The target is the DUF6894 domain-containing protein from the Rhizobium/Agrobacterium group.

Target sequence: MEHYFFDLHFGDERVVDEDGVDHFDEGSALYYGQRIADRIGRDTDYRSLKVHVRALDGSVLAIVAASSGRAGEQMALIGR

Starting antibody Fv, with heavy (H:) and light (L:) chains each numbered sequentially and target residues left unprefixed: VH: EVQLVESGGGLVQPGGSLRLSCAASGFTGNVKQFHWVRQAPGKGLEWVAYISLYWNEIYYADSVKGRFTISADTSKNTAYLQMNSLRAEDTAVYYCARLYLVLKRDDFKLEYKNYWGQGTLVTVSS VL: DIQMTQSPSSLSASVGDRVTITCRASQSILSRLAWYQQKPGKAPKLLIYSASNLQSGVPSRFSGSRSGTDFTLTISSLQPEDFATYYCQQYRFYPLTFGQGTKVEIK

Co-folded model of the target and the binder:
Amino acid sequence: MEHYFFDLHFGDERVVDEDGVDHFDEGSALYYGQRIADRIGRDTDYRSLKVHVRALDGSVLAIVAASSGRAGEQMALIGR
Amino acid sequence: EVQLVESGGGLVQPGGSLRLSCAASGFTGNVKQFHWVRQAPGKGLEWVAYISLYWNEIYYADSVKGRFTISADTSKNTAYLQMNSLRAEDTAVYYCARLYLVLKRDDFKLEYKNYWGQGTLVTVSS
Amino acid sequence: DIQMTQSPSSLSASVGDRVTITCRASQSILSRLAWYQQKPGKAPKLLIYSASNLQSGVPSRFSGSRSGTDFTLTISSLQPEDFATYYCQQYRFYPLTFGQGTKVEIK
Repeated sequence: MEHYFFDLHFGDERVVDEDGVDHFDEGSALYYGQRIADRIGRDTDYRSLKVHVRALDGSVLAIVAASSGRAGEQMALIGR
Repeated sequence: EVQLVESGGGLVQPGGSLRLSCAASGFTGNVKQFHWVRQAPGKGLEWVAYISLYWNEIYYADSVKGRFTISADTSKNTAYLQMNSLRAEDTAVYYCARLYLVLKRDDFKLEYKNYWGQGTLVTVSS
Repeated sequence: DIQMTQSPSSLSASVGDRVTITCRASQSILSRLAWYQQKPGKAPKLLIYSASNLQSGVPSRFSGSRSGTDFTLTISSLQPEDFATYYCQQYRFYPLTFGQGTKVEIK
């Protein structure tokens, strides 16, 4: 169990996840970040949405965007 | 249960200085972002300044740039507005506010949180 | 900077009237618009966020809509407690900006 944060970025706007949430491991957190991106990214006002998955130490583990939901696509974008 | 309480308002002469404080209580953890919004007598609302310690960002309205300085002390959950070179047009009620989006996790919707203090009056007059 | 042009500056209405207040943004703000109510001597109270989302605890007679850069606050049936000043506010870009306000008075 580790504590993770899910910050939202869309254009110049940002939403800080102040509370975070516990996930079993990094893989669980990345999956949850992808769910956020896919659910909120459907809205035309948020189509540029990127979700920054952040560890407790402040490091960004991945940056995920909405998936196409299709064959061969992926996987969250990973950034630093 | 959550509160923002402004203090430090008063009467000051043009060219003078004044320091406002905004004490936050009842929030979980350290408070790292604050807005100041002012309202001149009989006038509308004017956003003044914002600080975020999440990304080390500070923004000011053009009307106060170079004269006002926003800061925050997370160990005290308190924001400050240092106002220098005060002018008559700075006369207003000054509100501290926390205005931010929060992701509601159970339905994946963004909610706009809004918390305002009671305001503190600053009067700049000879 | 984004100018928010709010109209009318004031209006007189009776209890039960349908009231409409508009704001126009000087450039696109998407749906990043809030509506506030303010009564004398009090801090602003959030009514609507994201152009059309009703804040928790706000009566359903309040609604908001967007058409491009034009935004509308509607009170479907004005109540005595609705006599106040209303402000729109864009929150897409800094500096954040408010409309000039609309004072709703009893006729």

Every structure and outcome here is a computed prediction, and nothing rests on a binding measurement.

## Mutant 1

Problem: Taking the starting design as the reference, what does R to I at position H:105, in CDR-H3, do?

Solution: It is expected to hurt. Isoleucine keeps arginine's packing on V21 but cannot form its salt bridge with D17, which suggests that this site needs a polar partner.

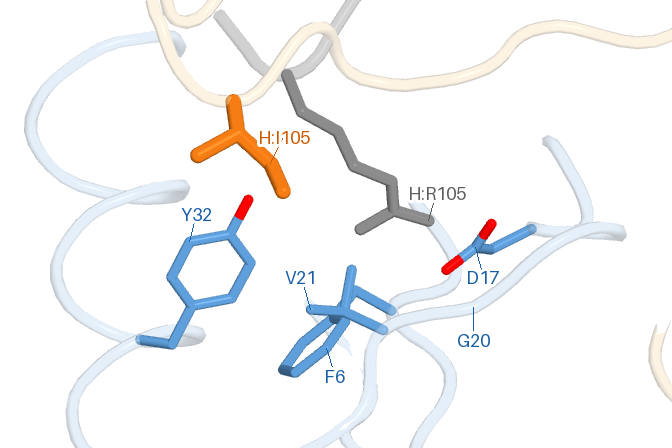
R to I at H:105 near D17 and V21, with the old side chain gray, the new one orange and target residues blue. Throughout, dashed lines are the polar contacts of just the one model drawn; the description keeps to bonds found in a majority of the models.

## Mutant 2

Problem: What follows from L to T at position L:30, in CDR-L1?

Solution: This is expected to help, and becomes the reference. Leucine only grazes D45, whereas the smaller, polar threonine packs against it. L:R92 also gains salt bridges with D12 and E13, perhaps because the light chain settles more comfortably.

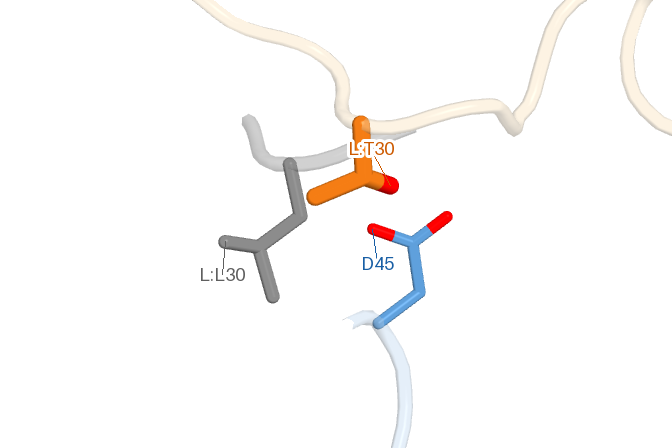
L to T at L:30, beside D45.

## Mutant 3

Problem: What if F to L at position H:108, in CDR-H3, accompanies T to L at position L:30?

Solution: The pair is expected to hurt badly and is dropped. H:L108 keeps phenylalanine's helix contacts with Y32, R35, I36 and R39, but L:L30 hardly reaches D45. Salt bridges from H:R105 to D17 and L:R92 to D12 disappear. This mutant alone cannot apportion the blame.

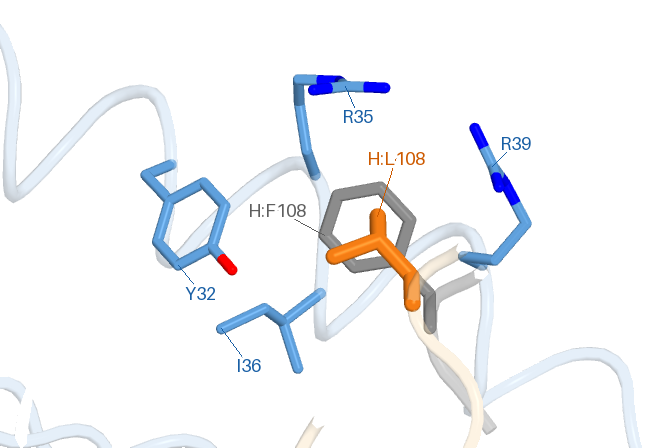
F to L at H:108, with Y32, R35, I36 and R39.

## Mutant 4

Problem: How does R to H at position H:105 fare?

Solution: Histidine is expected to help, giving a new reference. It gives up arginine's D17 salt bridge and hydrogen bond to the G20 backbone, but packs on F6, D17 and V21 and hydrogen-bonds to D17 and Y32. H:L103 also gains packing on L8. A polar ring seems to suit these mixed surroundings, offering bonds that isoleucine cannot.

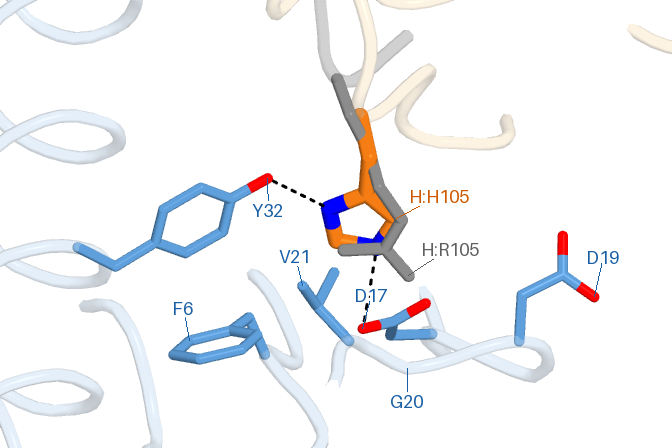
R to H at H:105, among F6, D17, V21 and Y32.

## Mutant 5

Problem: What comes of Y to I at position H:54, in CDR-H2?

Solution: It is expected to hurt considerably, so tyrosine stays. Both residues pack on V16, but only tyrosine also packs on and hydrogen-bonds to E18. Leaving that acidic loop residue without this partner probably explains the cost.

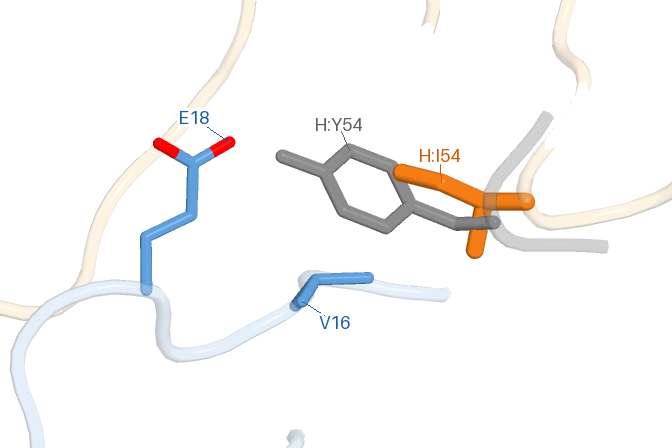
Y to I at H:54, near V16 and E18.

## Mutant 6

Problem: Does T to A at position L:30 matter?

Solution: Little difference is expected, and threonine remains. In this comparison both residues only brush D45, although L:R32 loses packing on F10 and E13. Threonine's earlier advantage over leucine may therefore reflect its size more than its hydroxyl.

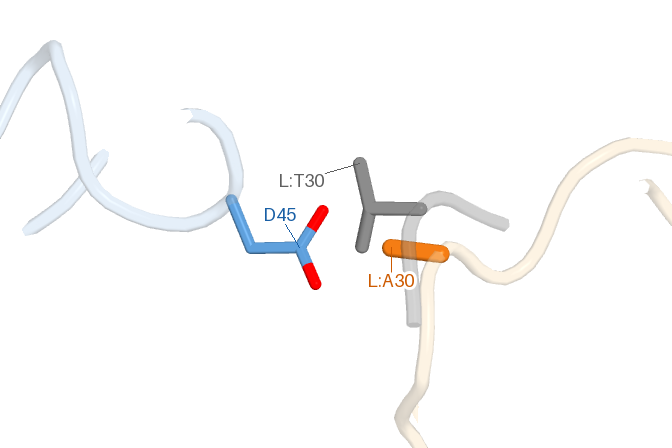
T to A at L:30, beside D45.

## Mutant 7

Problem: What happens with G to H at position H:29, in CDR-H1, plus L to I at position H:110, in CDR-H3?

Solution: Together they are expected to help, and both enter the reference. Glycine had no stable contact, while H:H29 packs on E18 and hydrogen-bonds to its backbone and to D19. H:I110 keeps leucine's packing on L8 and Y46 and adds I40, though H:H105 loses its backbone bond to Y32. Either change, or both, could supply the gain.

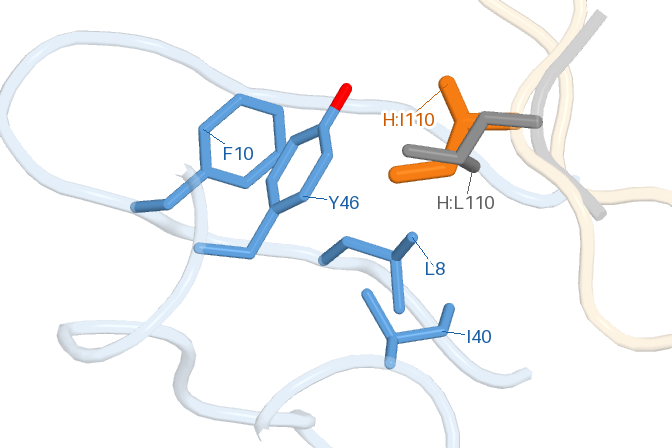
L to I at H:110, with L8, I40 and Y46.

## Mutant 8

Problem: What is the effect of W to Y at position H:55, in CDR-H2?

Solution: The change is expected to be neutral and is not kept. Tyrosine covers R14 and V16 as tryptophan does, so either aromatic ring appears adequate, even though H:R98 loses its E18 salt bridge.

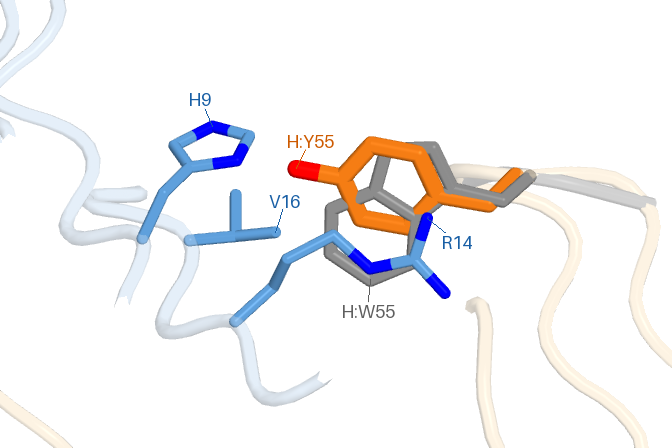
W to Y at H:55, against R14 and V16.

## Mutant 9

Problem: And Y to R at position H:54?

Solution: Arginine is expected neither to help nor to hurt, so the reference stands. It packs on V16 and replaces tyrosine's hydrogen bond to E18 with a salt bridge, while H:R98 loses its own. Unlike isoleucine, both tolerated residues engage E18, which seems to be what counts.

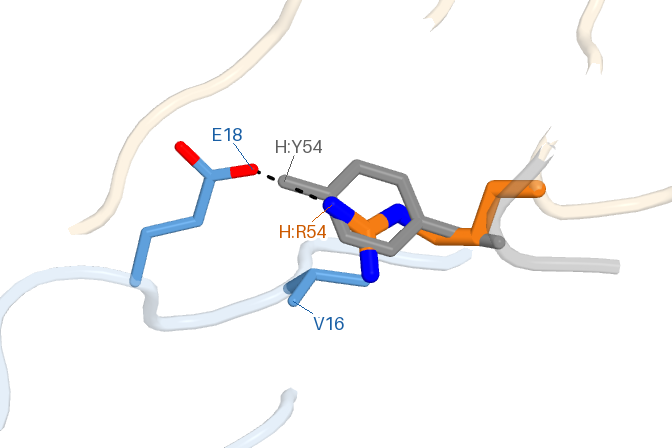
Y to R at H:54, near V16 and E18.

## Mutant 10

Problem: What does F to L at position H:108 do by itself?

Solution: No real effect is expected, and phenylalanine stays. Leucine loses R35 but still packs on Y32, I36 and R39. This points toward leucine at L:30 as the trouble in mutant 3, although the reference has changed since then.

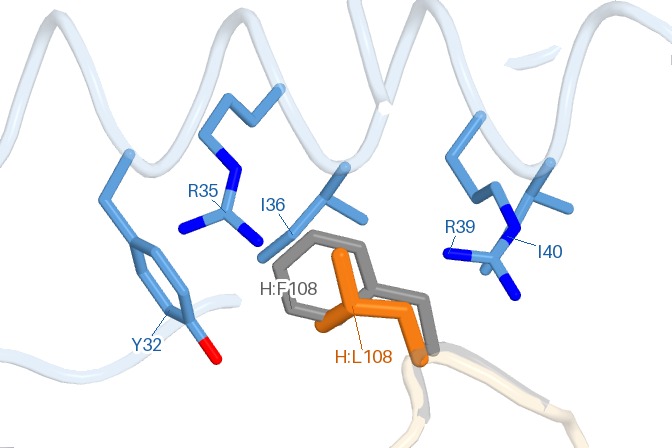
F to L at H:108, along Y32, R35, I36 and R39.

## Mutant 11

Problem: How does the interface respond to L to K at position H:103, in CDR-H3?

Solution: Lysine is expected to hurt and is discarded. It keeps leucine's packing on L8 and I36, adds I40 and hydrogen-bonds to Y32. However, H:H105 stops packing on F6 and D17, and H:R98 loses its E18 salt bridge. Placing a charge among hydrophobic residues and disturbing a neighbor probably outweigh the added contacts.

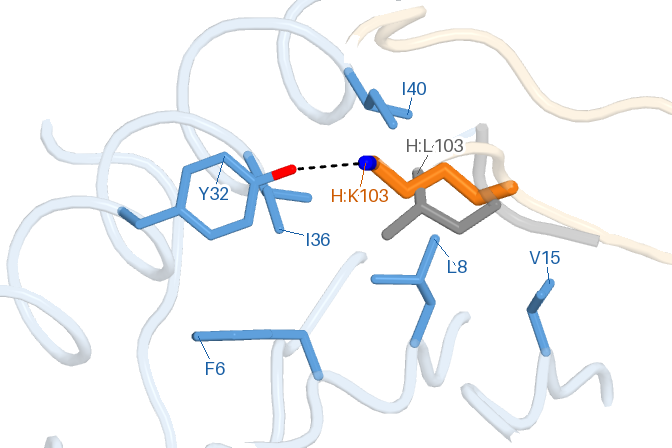
L to K at H:103, among L8, Y32, I36 and I40.

## Mutant 12

Problem: What about R to K at position H:98, in CDR-H3?

Solution: The two are expected to perform alike, and arginine is retained. Lysine preserves the salt bridge with E18, so either positive side chain seems to serve.

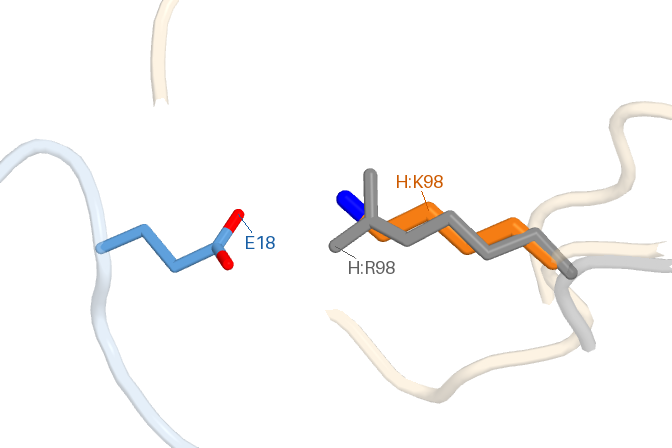
R to K at H:98, facing E18.

## Mutant 13

Problem: What results from combining W to S at position H:55 with L to G at position H:103?

Solution: The combination is expected to hurt severely, and neither change is kept. Serine loses tryptophan's hold on R14 and V16, while glycine loses I36 and scarcely meets L8. Links from H:H29 to D19, H:E57 to R14 and H:H105 to D17 also break. Lost bulk is a plausible cause, but the two changes cannot be separated.

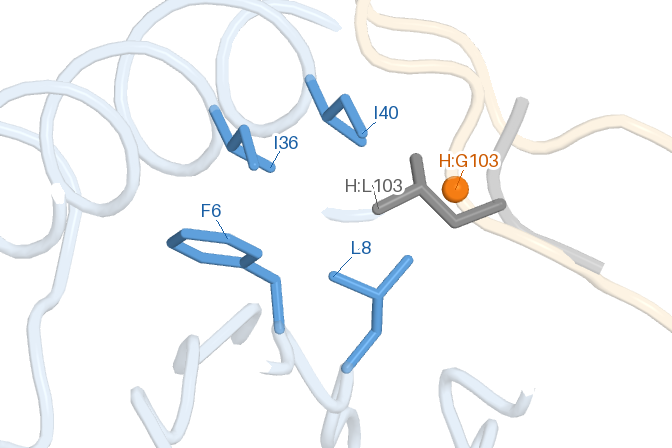
L to G at H:103, near L8 and I36.

## Mutant 14

Problem: Does R to K at position L:32, in CDR-L1, make a difference?

Solution: Essentially none is expected, so the reference is unchanged. Lysine keeps the E13 salt bridge and Y46 packing, but loses F10 and the hydrogen bond to the D45 backbone. The retained contacts may be the more important ones.

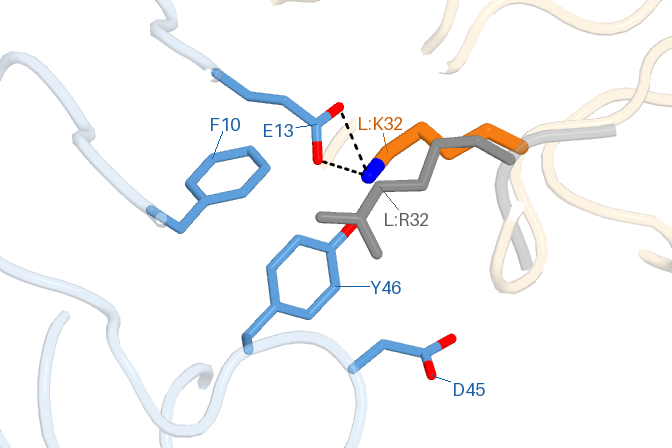
R to K at L:32, with F10, E13, D45 and Y46.

## Mutant 15

Problem: What happens with F to Q at position H:108?

Solution: Glutamine is expected to be on a par with phenylalanine and is not adopted. It packs only on Y32 but hydrogen-bonds to Y32 and R39. Those bonds may offset the packing lost along the helix.

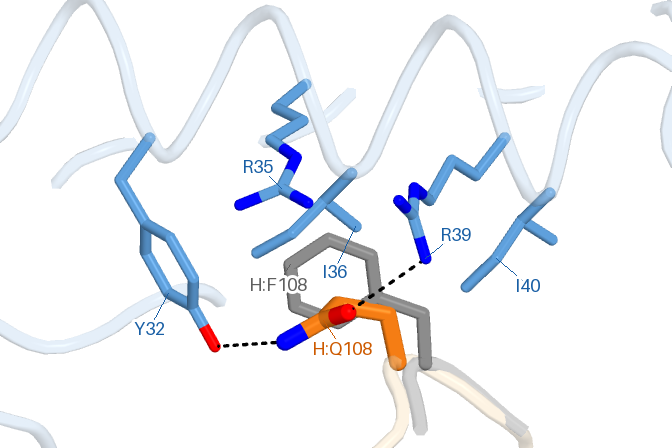
F to Q at H:108, near Y32 and R39.

## Mutant 16

Problem: And F to H at position H:108?

Solution: This is expected to leave things level, and phenylalanine stays. Histidine loses R35, packs on Y32, I36 and R39, and hydrogen-bonds to Y32 and R39. The backbone of H:D107 also bonds to R39. This partly polar helix face apparently accepts packing, hydrogen bonding or both.

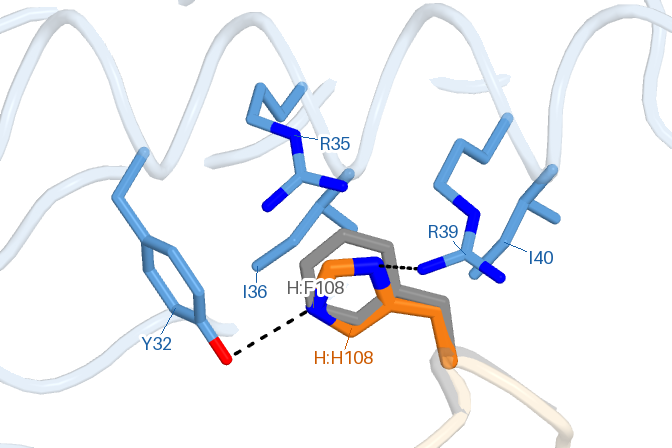
F to H at H:108, with Y32, I36 and R39.

## Mutant 17

Problem: What follows from I to K at position H:110?

Solution: It is expected to hurt greatly and is rejected. Isoleucine's packing on L8, I40 and Y46 gives way to a hydrogen bond with Y46, and the antibody shifts on the target. H:H29 loses its E18 packing and D19 bond and meets target residues H3 and F5, while H:Y54 loses its E18 bond. The hydrophobic patch probably cannot accommodate a charge.

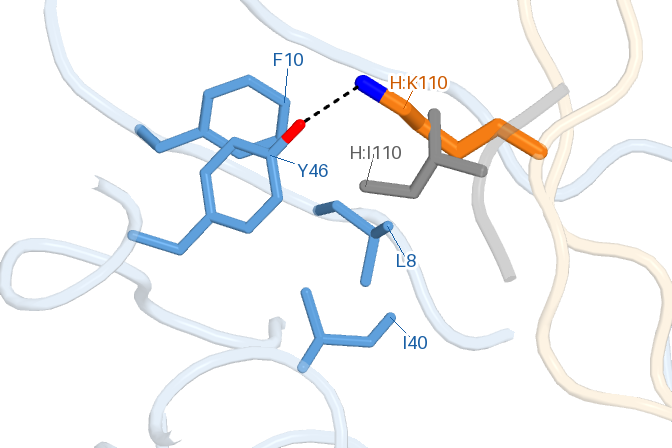
I to K at H:110, among L8, I40 and Y46.

## What the predictions favor

The best design overall is mutant 7, which is predicted to be far better than the start and has a confidently modelled interface. It carries G to H at H:29, R to H at H:105, L to I at H:110 and L to T at L:30.

Final sequence: VH: EVQLVESGGGLVQPGGSLRLSCAASGFTHNVKQFHWVRQAPGKGLEWVAYISLYWNEIYYADSVKGRFTISADTSKNTAYLQMNSLRAEDTAVYYCARLYLVLKHDDFKIEYKNYWGQGTLVTVSS VL: DIQMTQSPSSLSASVGDRVTITCRASQSITSRLAWYQQKPGKAPKLLIYSASNLQSGVPSRFSGSRSGTDFTLTISSLQPEDFATYYCQQYRFYPLTFGQGTKVEIK

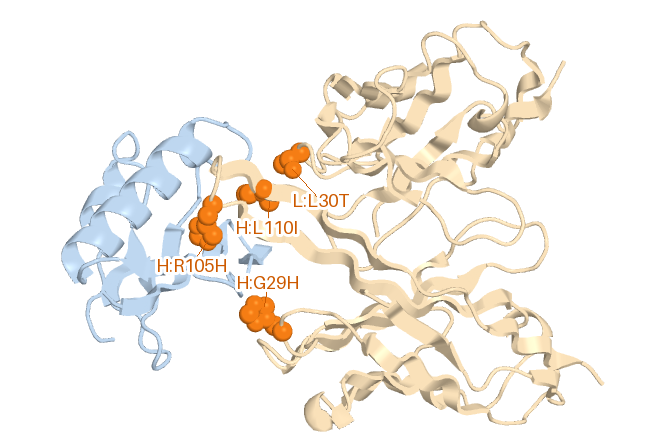
The final complex, with the target pale blue, the binder pale orange and side chains that differ from the start as orange spheres.

The predictions favor hydrophobic side chains at H:103 and H:110, covering the patch formed by L8, I36, I40 and Y46. At its edge, histidine at H:105 combines packing with hydrogen bonds to D17 and Y32. Position H:108 is more permissive, with phenylalanine, leucine, glutamine and histidine all comparable.

The acidic surroundings call for polar or positive partners. These include tyrosine or arginine at H:54 and a basic residue at H:98 for E18, possibly histidine at H:29 for E18 and D19, and a basic residue at L:32 for E13. In the model, L:S31 and framework residue L:R66 hold D45, while L:R92 pairs with D12 and E13. An aromatic ring suits H:55, over R14 and V16, and a small residue suits L:30.

The predictions argue against lysine in the hydrophobic patch, isoleucine in place of the polar partners at H:54 or H:105, leucine at L:30, and stripping bulk from H:55 and H:103 together.